# Fitting an antibody to the helices of a DUF7674 protein

The starting design is an antibody Fv that sits across a mostly helical surface of its target, a DUF7674 domain-containing protein from Rhodobacterales.

Target sequence: MLTQFTLLDDLRATCPDFAPQIDAFVALYGPRPDLPLYLLMGDLVVTCSQRLAAGHEDGVQRLFDQIERWIATGDRYVHDLAIAGFLEDAQNANLHRGTAPADFLRFLGPRSARSWQHVQAFWTRGMPIPRE

Starting design: VH: EVQLQESGPSLVKPSQTLSLTCSVTGDSITSDDWSWIRKFPGNKLEYMGYISFDGSTNYHPSLKSRISITRDTSKNQHYLQLSSVTTEDTATYYCANGDFDYWGEGTLVTVSA VL: DIVLTQSPATLSVTPGDSVSLSCRASQSISILLHWYQQKSHESPRLLIKYVDVRESGIPSRFSGSGSGTDFTLSINSVETEDFGMYFCQQDRFWPTTFGGGTKLEIK

Co-folded model of the target and the binder:
């Protein structure tokens, strides 16, 4: 099971395009057990937007596939990080660089798409993001 | 423990509407998505569609003109209607949750004159 | 629609044998491939999600592998309770589709 302590090594292996960004993040904030992973999620969203605007979709799709996997198989921390960290930031237009939140929809798997709808309801209607 | 149970008639005549109920216990139907799947003779499974936690629906394109999935949150039930049935709609019908980790027992519906 | 082709259609084995069941997708579905077991007169039961993650309560003799278009379900040392139908399912692309199944039966 993925935990906050194993996540970055797993992400380096599954999404090698993002490994340099992860290494730079760790160099800036580490070494410590409580790395600010929610900040990293915002950084990853910005990078996904930049890559998509430049026509580089393969790495973006791989990252979104891992977000789907985090939601489905991660512990509570990783599950919440994927939804309230990554998906919430992905819907924040201020983090987009030449894209819009809707441009990410085609990369979502079914669990991340459902979570996306819940996050979207939070932004538009003030509804809480459901857990589980 | 979440449990699902299908109910409805086991025999339907061609051109009629097939109507099934899925009763859910152990969780609220507003906390998940709910799907209908059918299994034809010969073991072929077909995903029919779902109703989301917020009441919106998505249907298999081949069924879109004759399928309706609805719910009653006060009864904690969701419903399948399939209109204009033919003998090719004979199948075992299952309801399941969004992640398919909970399934009903299934109900055989035979379409025959 | 994404076609999932399962092979072989039937596997006849003796309890204790180890087997592999194949699922091939008509185009890449990444890691969004799931495996189900259905015994006679029972509902489908989720075994493995996202290629290789066992559902709670599934014995460790079941394992999955693959990515993209080629996927395998492995059963190490088949037990008598394992006989039945096995289906793969993809949910990367709408509509969700299932494979035609592999029947695991006693030799």
């Amino acid at each position: 099971m993925l935990t906050q302590f194993t996540l970055l090594d797993d992400l380096r292996a599954t999404c090698p395009d993002f490994a340099p960004q992860i290494d730079a993040f760790v160099a800036l904030y580490g070494p410590r057990p409580d790395l600010p992973l929610y900040l990293l999620m915002g950084d990853l969203v910005v990078t996904c937007s930049q890559r998509l605007a430049a026509g580089h979709e393969d790495g973006v799709q791989r990252l979104f596939d891992q977000i789907e996997r985090w939601i489905a198989t991660g512990d509570r921390y990783v599950h919440d990080l994927a939804i309230a960290g990554f998906l919430e930031d992905a819907q924040n237009a201020n983090l987009h660089r030449g894209t819009a939140p809707a441009d990410f929809l085609r990369f979502l798997g079914p669990r991340s798409a459902r979570s996306w709808q819940h996050v979207q309801a939070f932004w538009t209607r003030g509804m809480p993001i459901p857990r589980e | 423990e979440v449990q699902l149970q299908e109910s409805g008639p086991s025999l339907v005549k061609p051109s009629q509407t097939l109507s099934l109920t899925c009763s859910v216990t152990g969780d609220s139907i507003t906390s998940d998505d709910w799907s209908w799947i059918r299994k034809f003779p010969g073991n072929k499974l077909e995903y029919m569609g779902y109703i989301s936690f917020d009441g919106s629906t998505n249907y298999h394109p081949s069924l879109k003109s004759r399928i309706s999935i609805t719910r009653d949150t006060s009864k904690n039930q969701h419903y399948l209607q399939l209109s204009s049935v033919t003998t090719e709609d004979t199948a075992t019908y299952y309801c399941a949750n969004g992640d398919f980790d909970y399934w009903g027992e299934g109900t055989l519906v035979t379409v025959s004159a | 629609d994404i076609v999932l082709t399962q092979s072989p259609a039937t596997l006849s084995v003796t309890p204790g044998d180890s087997v592999s069941l194949s699922c091939r997708a008509s185009q890449s579905i990444s890691i969004l491939l799931h495996w189900y077991q259905q015994k006679s007169h029972e509902s489908p039961r989720l075994l493995i999600k996202y290629v290789d993650v066992r559902e709670s309560g599934i014995p460790s003799r079941f394992s999955g592998s693959g990515s993209g278009t080629d996927f395998t379900l492995s059963i190490n040392s088949v037990e008598t309770e394992d006989f039945g139908m096995y289906f793969c399912q993809q949910d990367r692309f709408w509509p969700t589709t299932f494979g035609g199944g592999t029947k695991l039966e006693i030799k």

Numbering runs sequentially along each chain. Antibody residues are marked VH or VL, and unmarked residues belong to the target.

VH faces a basic patch: VH Asp32, Asp33 and Asp99 form salt bridges with the target's Arg114, and VH Asp99 also pairs with Arg111. VL covers the stretch from Gln61 to Thr73 and reaches Pro110. All structures and outcomes here come from computational prediction and have not been confirmed by experiment.

## The CDR3 loops

VH Asp99 lies against Arg111 as well as pairing with both arginines. What happens with VH D99V?

The candidate scores far below the starting design, and no reliable pose emerges. Valine probably gives up the charge pairing while being too short to offer much packing in return.

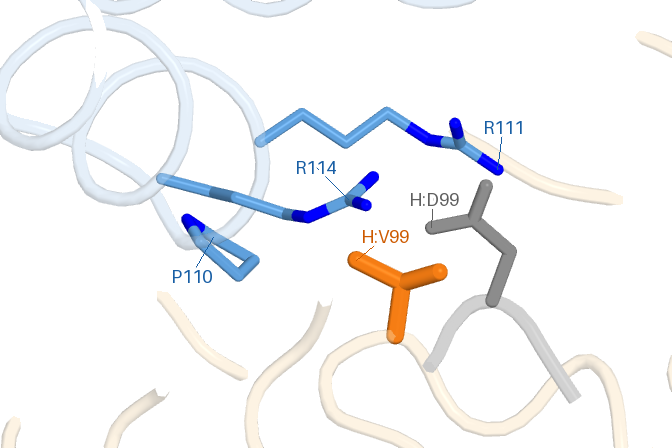
VH D99V near Pro110, Arg111 and Arg114, with the old side chain gray, the new one orange and target residues blue. Throughout, dashed lines are the polar contacts of just the one model drawn; the discussion ignores those that don't recur across predictions.

VL Arg92 makes a hydrogen bond to Gln61. How does VL R92N compare?

Predicted affinity is much lower, and the antibody's placement becomes uncertain. Asparagine can form hydrogen bonds too, but it may fall short of a partner that arginine reaches. The starting design remains the working design.

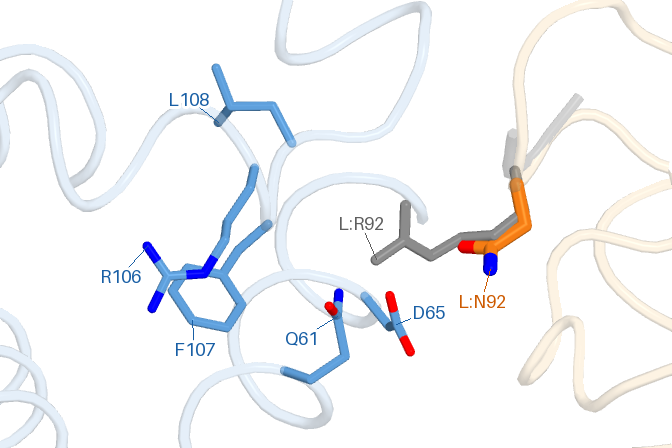
VL R92N with Gln61, Asp65 and Arg106 to Leu108.

## The CDR1 and CDR2 loops

VH Phe53 rests on Arg114, Gln117 and His118, and VL Ile31 on Arg69. VL Tyr50 hydrogen-bonds to Glu68 and lies against it and Ala72. What follows from combining VH F53T, VL I31N and VL Y50K?

This candidate comes out far behind in the prediction, with no dependable pose to inspect. Replacing two rings and a branched hydrocarbon with polar groups plausibly removes useful packing, but no single substitution can be blamed.

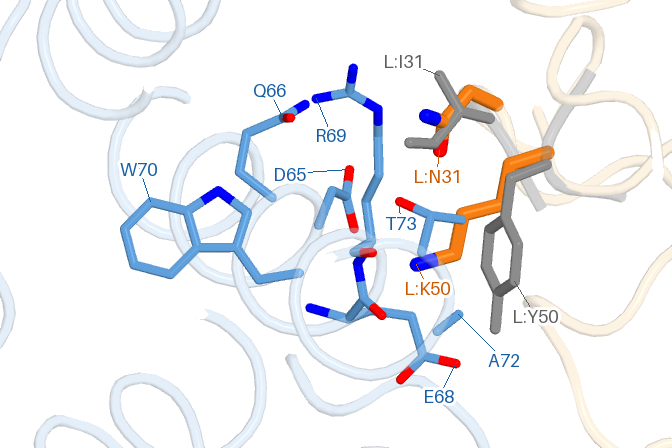
VL Y50K and VL I31N, laid onto the working design's pose, near Glu68, Arg69, Ala72 and Thr73.

VH Asp33 pairs with Arg114, which the ring of VH Phe53 also touches. What do VH D33Y and VH F53T do together?

The pair is computed to be strongly unfavorable, and the complex cannot be modelled with confidence. Arg114 presumably loses both a countercharge and an aromatic neighbor, though either loss could dominate.

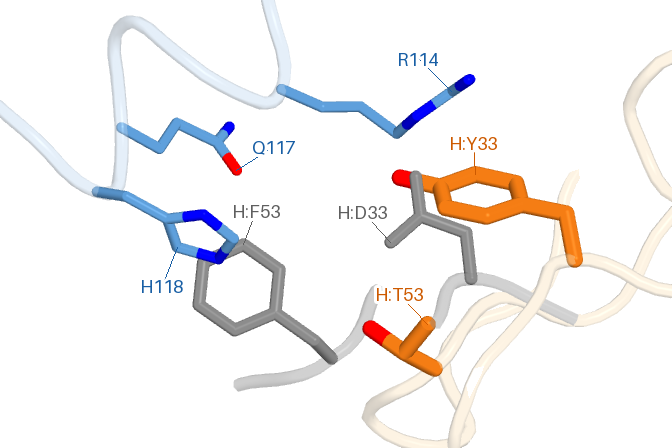
VH F53T and VH D33Y beside Arg114, Gln117 and His118.

VL Leu32 only grazes Asp65, Glu68, Gly109 and Pro110. How does VL L32F fare?

It scores above the starting design and becomes the working design. Phenylalanine now packs against those same residues. Its broad, flat ring appears to fill space that leucine leaves open, where Gly109 and Pro110 offer a surface suited to close nonpolar contact.

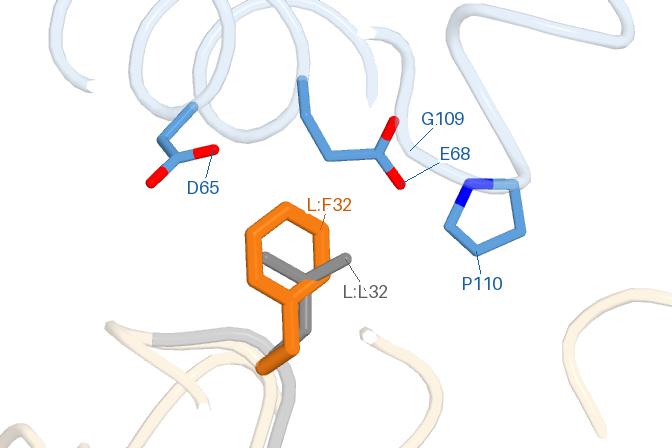
VL L32F among Asp65, Glu68, Gly109 and Pro110.

## Around Pro110 and the arginines

VH Asp99 still bridges Arg111 and Arg114, and VL Ile31 leans on Arg69. What if VH D99V is combined with VL I31D?

The candidate is far inferior by the score, and its pose is unresolved. An aspartate might in principle attract Arg69, but nothing shows that this one does, and its effect cannot be separated from the valine's.

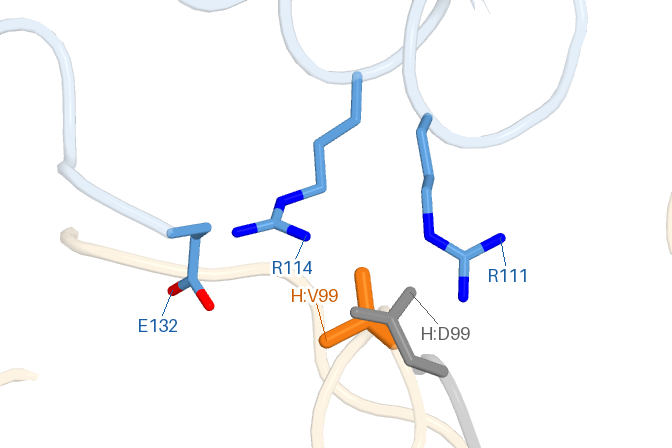
VH D99V with Arg111, Arg114 and Glu132.

What about VH D99V alone, replacing the same partner of Arg111 and Arg114 now that VL Phe32 is present?

Predicted affinity is again far lower, with no trustworthy pose. Valine is therefore enough to cause a large drop in this background, and the added VL packing does not seem to make up for the missing salt bridges.

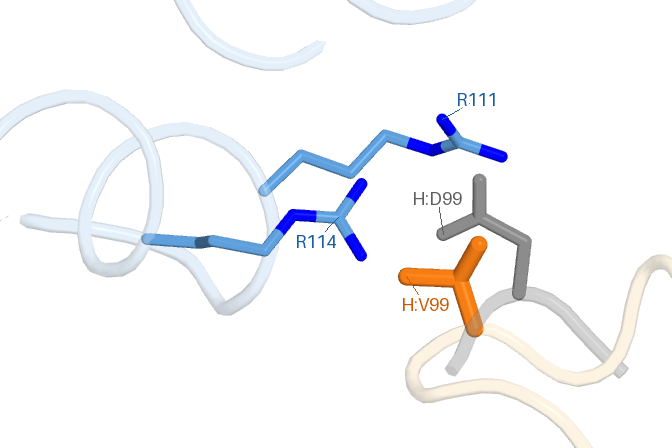
VH D99V beside Arg111 and Arg114.

VL Asp91 sits against Pro110. What does VL D91L bring to this spot?

It comes out far behind the working design, and the prediction finds no convincing placement. Leucine looks like a natural neighbor for proline, so the old contact alone does not explain this. The acid may matter because the next target residue is the positively charged Arg111.

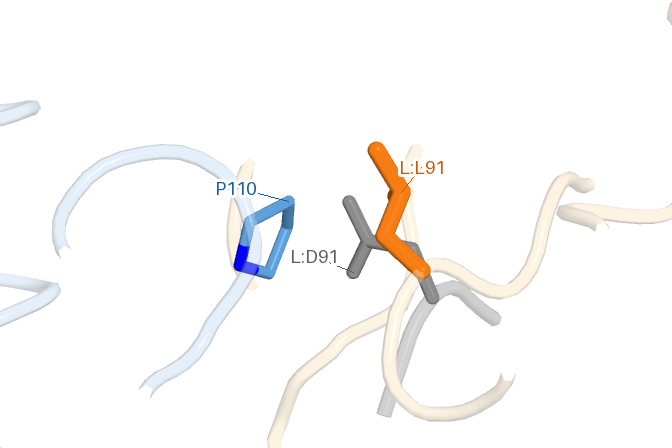
VL D91L next to Pro110.

## The basic patch and the Glu68 helix

VH Asp99 holds its salt bridges to Arg111 and Arg114, while VL Tyr50 hydrogen-bonds to Glu68 and touches Ala72. How do VH D99W and VL Y50M perform together?

Predicted affinity is higher, and both substitutions enter the working design. VH Trp99 lies across Pro110, Arg111 and Arg114. VL Met50 gives up the hydrogen bond but extends along Glu68, Arg69, Ala72 and Thr73. Elsewhere, VH Ser31 gains a backbone hydrogen bond to Arg114, and VH Phe53 loses touch with Gln117.

Tryptophan, unlike valine, may be broad enough to replace charge pairing with packing, and flexible methionine may follow the helix better than a rigid ring. This candidate cannot say which supplies the gain.

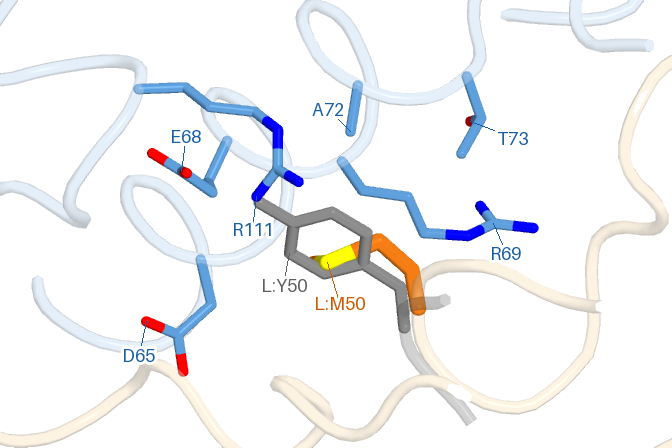
VL Y50M with Glu68, Arg69, Ala72 and Thr73.

VH Ser31 now has that backbone bond to Arg114, and VL Val53 touches Thr73. What is the effect of VH S31T with VL V53T?

The pair is computed to be favorable and is carried forward. Both threonines keep their predecessors' contacts, so the contacts leave the gain unexplained.

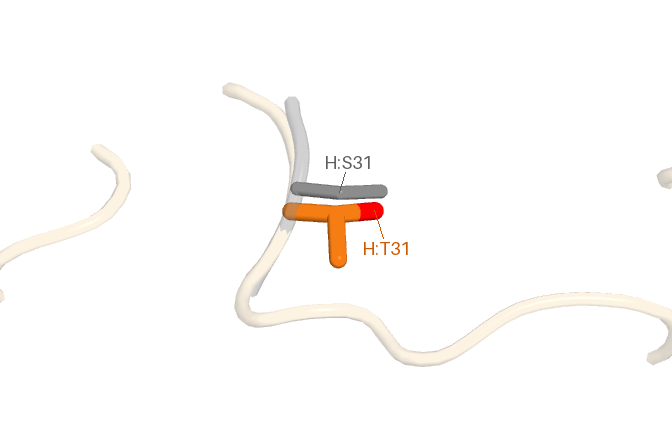
VH S31T, with no target residue close enough to be drawn.

VH Trp99 covers Pro110, Arg111 and Arg114. What happens when VH W99D restores the original residue?

The candidate scores about level with the working design, which keeps its tryptophan. The salt bridges return, as does the contact between VH Phe53 and Gln117, while VH Thr31 loses its backbone bond to Arg114. Charge pairing and broad packing seem to be comparable solutions here. That suggests VL Y50M drives the gain it shares with VH D99W, although the background has since changed.

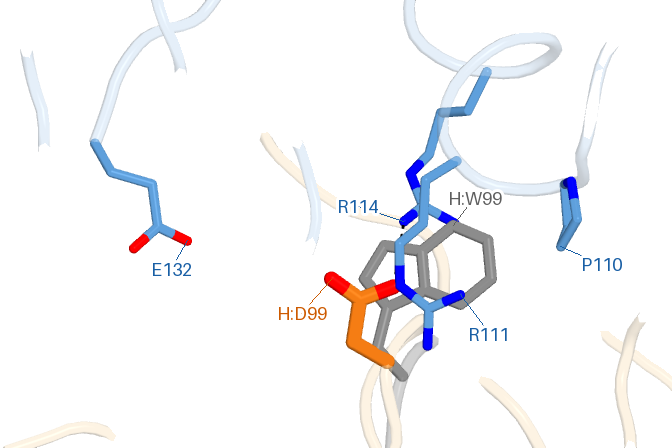
VH W99D with Pro110, Arg111, Arg114 and Glu132.

Neither VH Asp54 nor VH Phe100 makes lasting contact with the target. What if VH D54T and VH F100L accompany the same VH W99D at the arginines?

This candidate comes out ahead in the prediction and becomes the working design. The contacts shift as they do with VH W99D alone, and VH Thr54 and VH Leu100 still have no steady target partner. Since the reversion alone is neutral, one or both of these probably help indirectly, perhaps by adjusting loop shape.

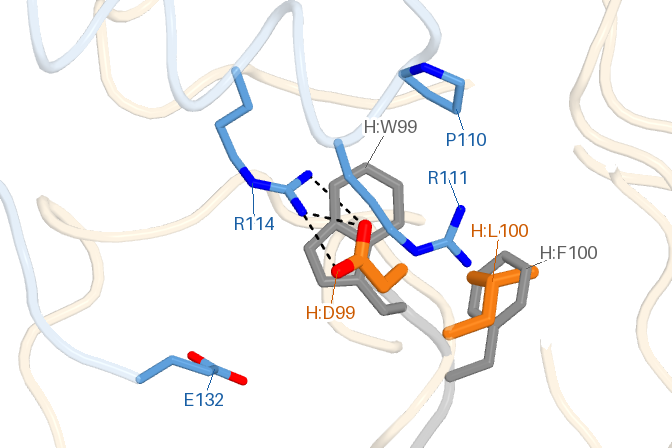
VH W99D and VH F100L with Pro110, Arg111, Arg114 and Glu132.

## The aromatic contacts

VH Phe53 spans Arg114, Gln117 and His118, and VH Asp99 again pairs with Arg111 and Arg114. How does VH F53L with VH D99Y compare?

It scores far below the working design. VH Leu53 reaches only His118, and VH Tyr99 lies against both arginines without salt bridges. Because tryptophan is tolerated at VH 99, losing the charge is unlikely to be the whole reason. The reduced coverage at VH 53 may be costly, or tyrosine, which misses Pro110, may be a poorer substitute than tryptophan.

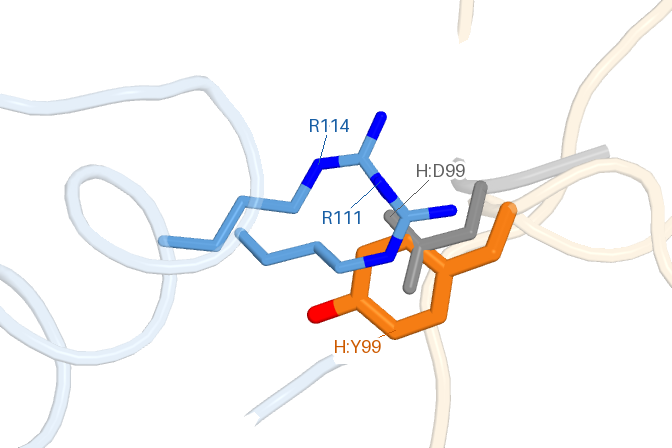
VH D99Y beside Arg111 and Arg114.

VL Phe32 nestles against Asp65, Glu68, Gly109 and Pro110, and VL Thr53 touches Thr73. What comes of VL F32H with VL T53I?

Predicted affinity is much lower, so the working design stands. VL His32 hydrogen-bonds to Asp65 and touches Glu68 but leaves Gly109 and Pro110, while VL Ile53 meets Arg69 as well as Thr73. VL Asp52 gains a salt bridge to Arg69, and VL Arg92 a hydrogen bond to the Arg106 backbone. However, VL Met50 slips off Thr73, and VL Asp91 loses a salt bridge that it makes with Arg111 in the working design. The new contacts apparently fail to repay these losses, though neither substitution is tested alone.

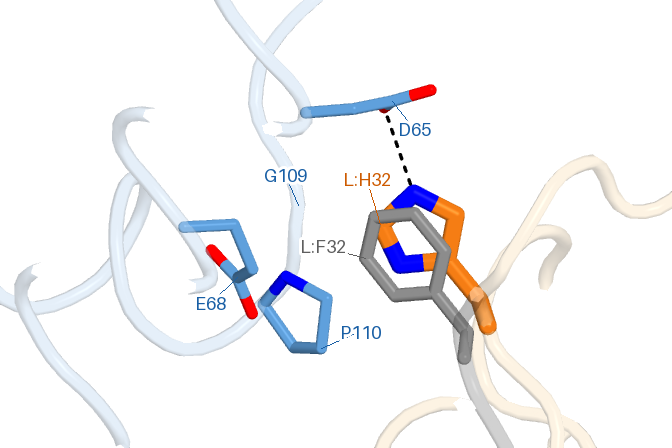
VL F32H among Asp65, Glu68, Gly109 and Pro110.

## The whole interface

The best design carries VH S31T, D54T and F100L with VL L32F, Y50M and V53T. It scores far above the starting design, and its interface is predicted with confidence.

Final design: VH: EVQLQESGPSLVKPSQTLSLTCSVTGDSITTDDWSWIRKFPGNKLEYMGYISFTGSTNYHPSLKSRISITRDTSKNQHYLQLSSVTTEDTATYYCANGDLDYWGEGTLVTVSA VL: DIVLTQSPATLSVTPGDSVSLSCRASQSISIFLHWYQQKSHESPRLLIKMVDTRESGIPSRFSGSGSGTDFTLSINSVETEDFGMYFCQQDRFWPTTFGGGTKLEIK

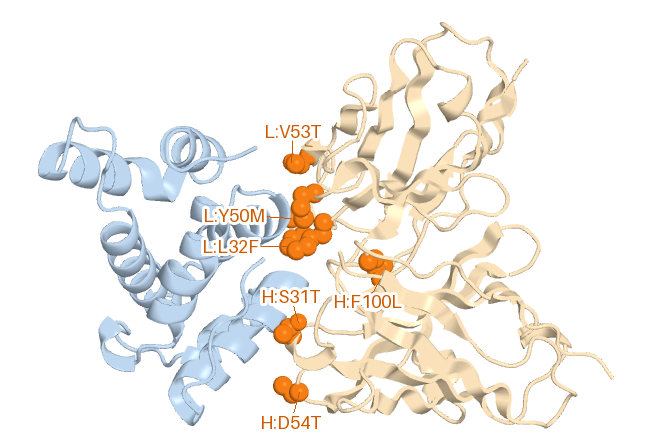
The whole final complex, with the target pale blue, the antibody pale orange and side chains that differ from the start as orange spheres.

At the target's Arg111 and Arg114, the predictions favor acidic partners, supplied by VH Asp32, Asp33 and Asp99 and by VL Asp91. Tryptophan serves about as well at VH 99 where the two are directly compared. The favored designs also keep the ring of VH Phe53 over Arg114 and His118, and the long polar side chain of VL Arg92 at Gln61.

Along the helix from Asp65 to Thr73, the predictions favor close packing: phenylalanine at VL 32, reaching across to Gly109 and Pro110, and probably methionine at VL 50. VL Ile31, Lys49 and Thr53 extend that surface, and VL Ser30 adds a hydrogen bond to the target's Asp65.

The clearest choices to avoid are valine at VH 99, leucine at VL 91 and asparagine at VL 92, each computed to be strongly unfavorable alone. Replacing VH Asp33, VH Phe53 or VL Phe32 also looks risky, though that evidence comes only from combined substitutions.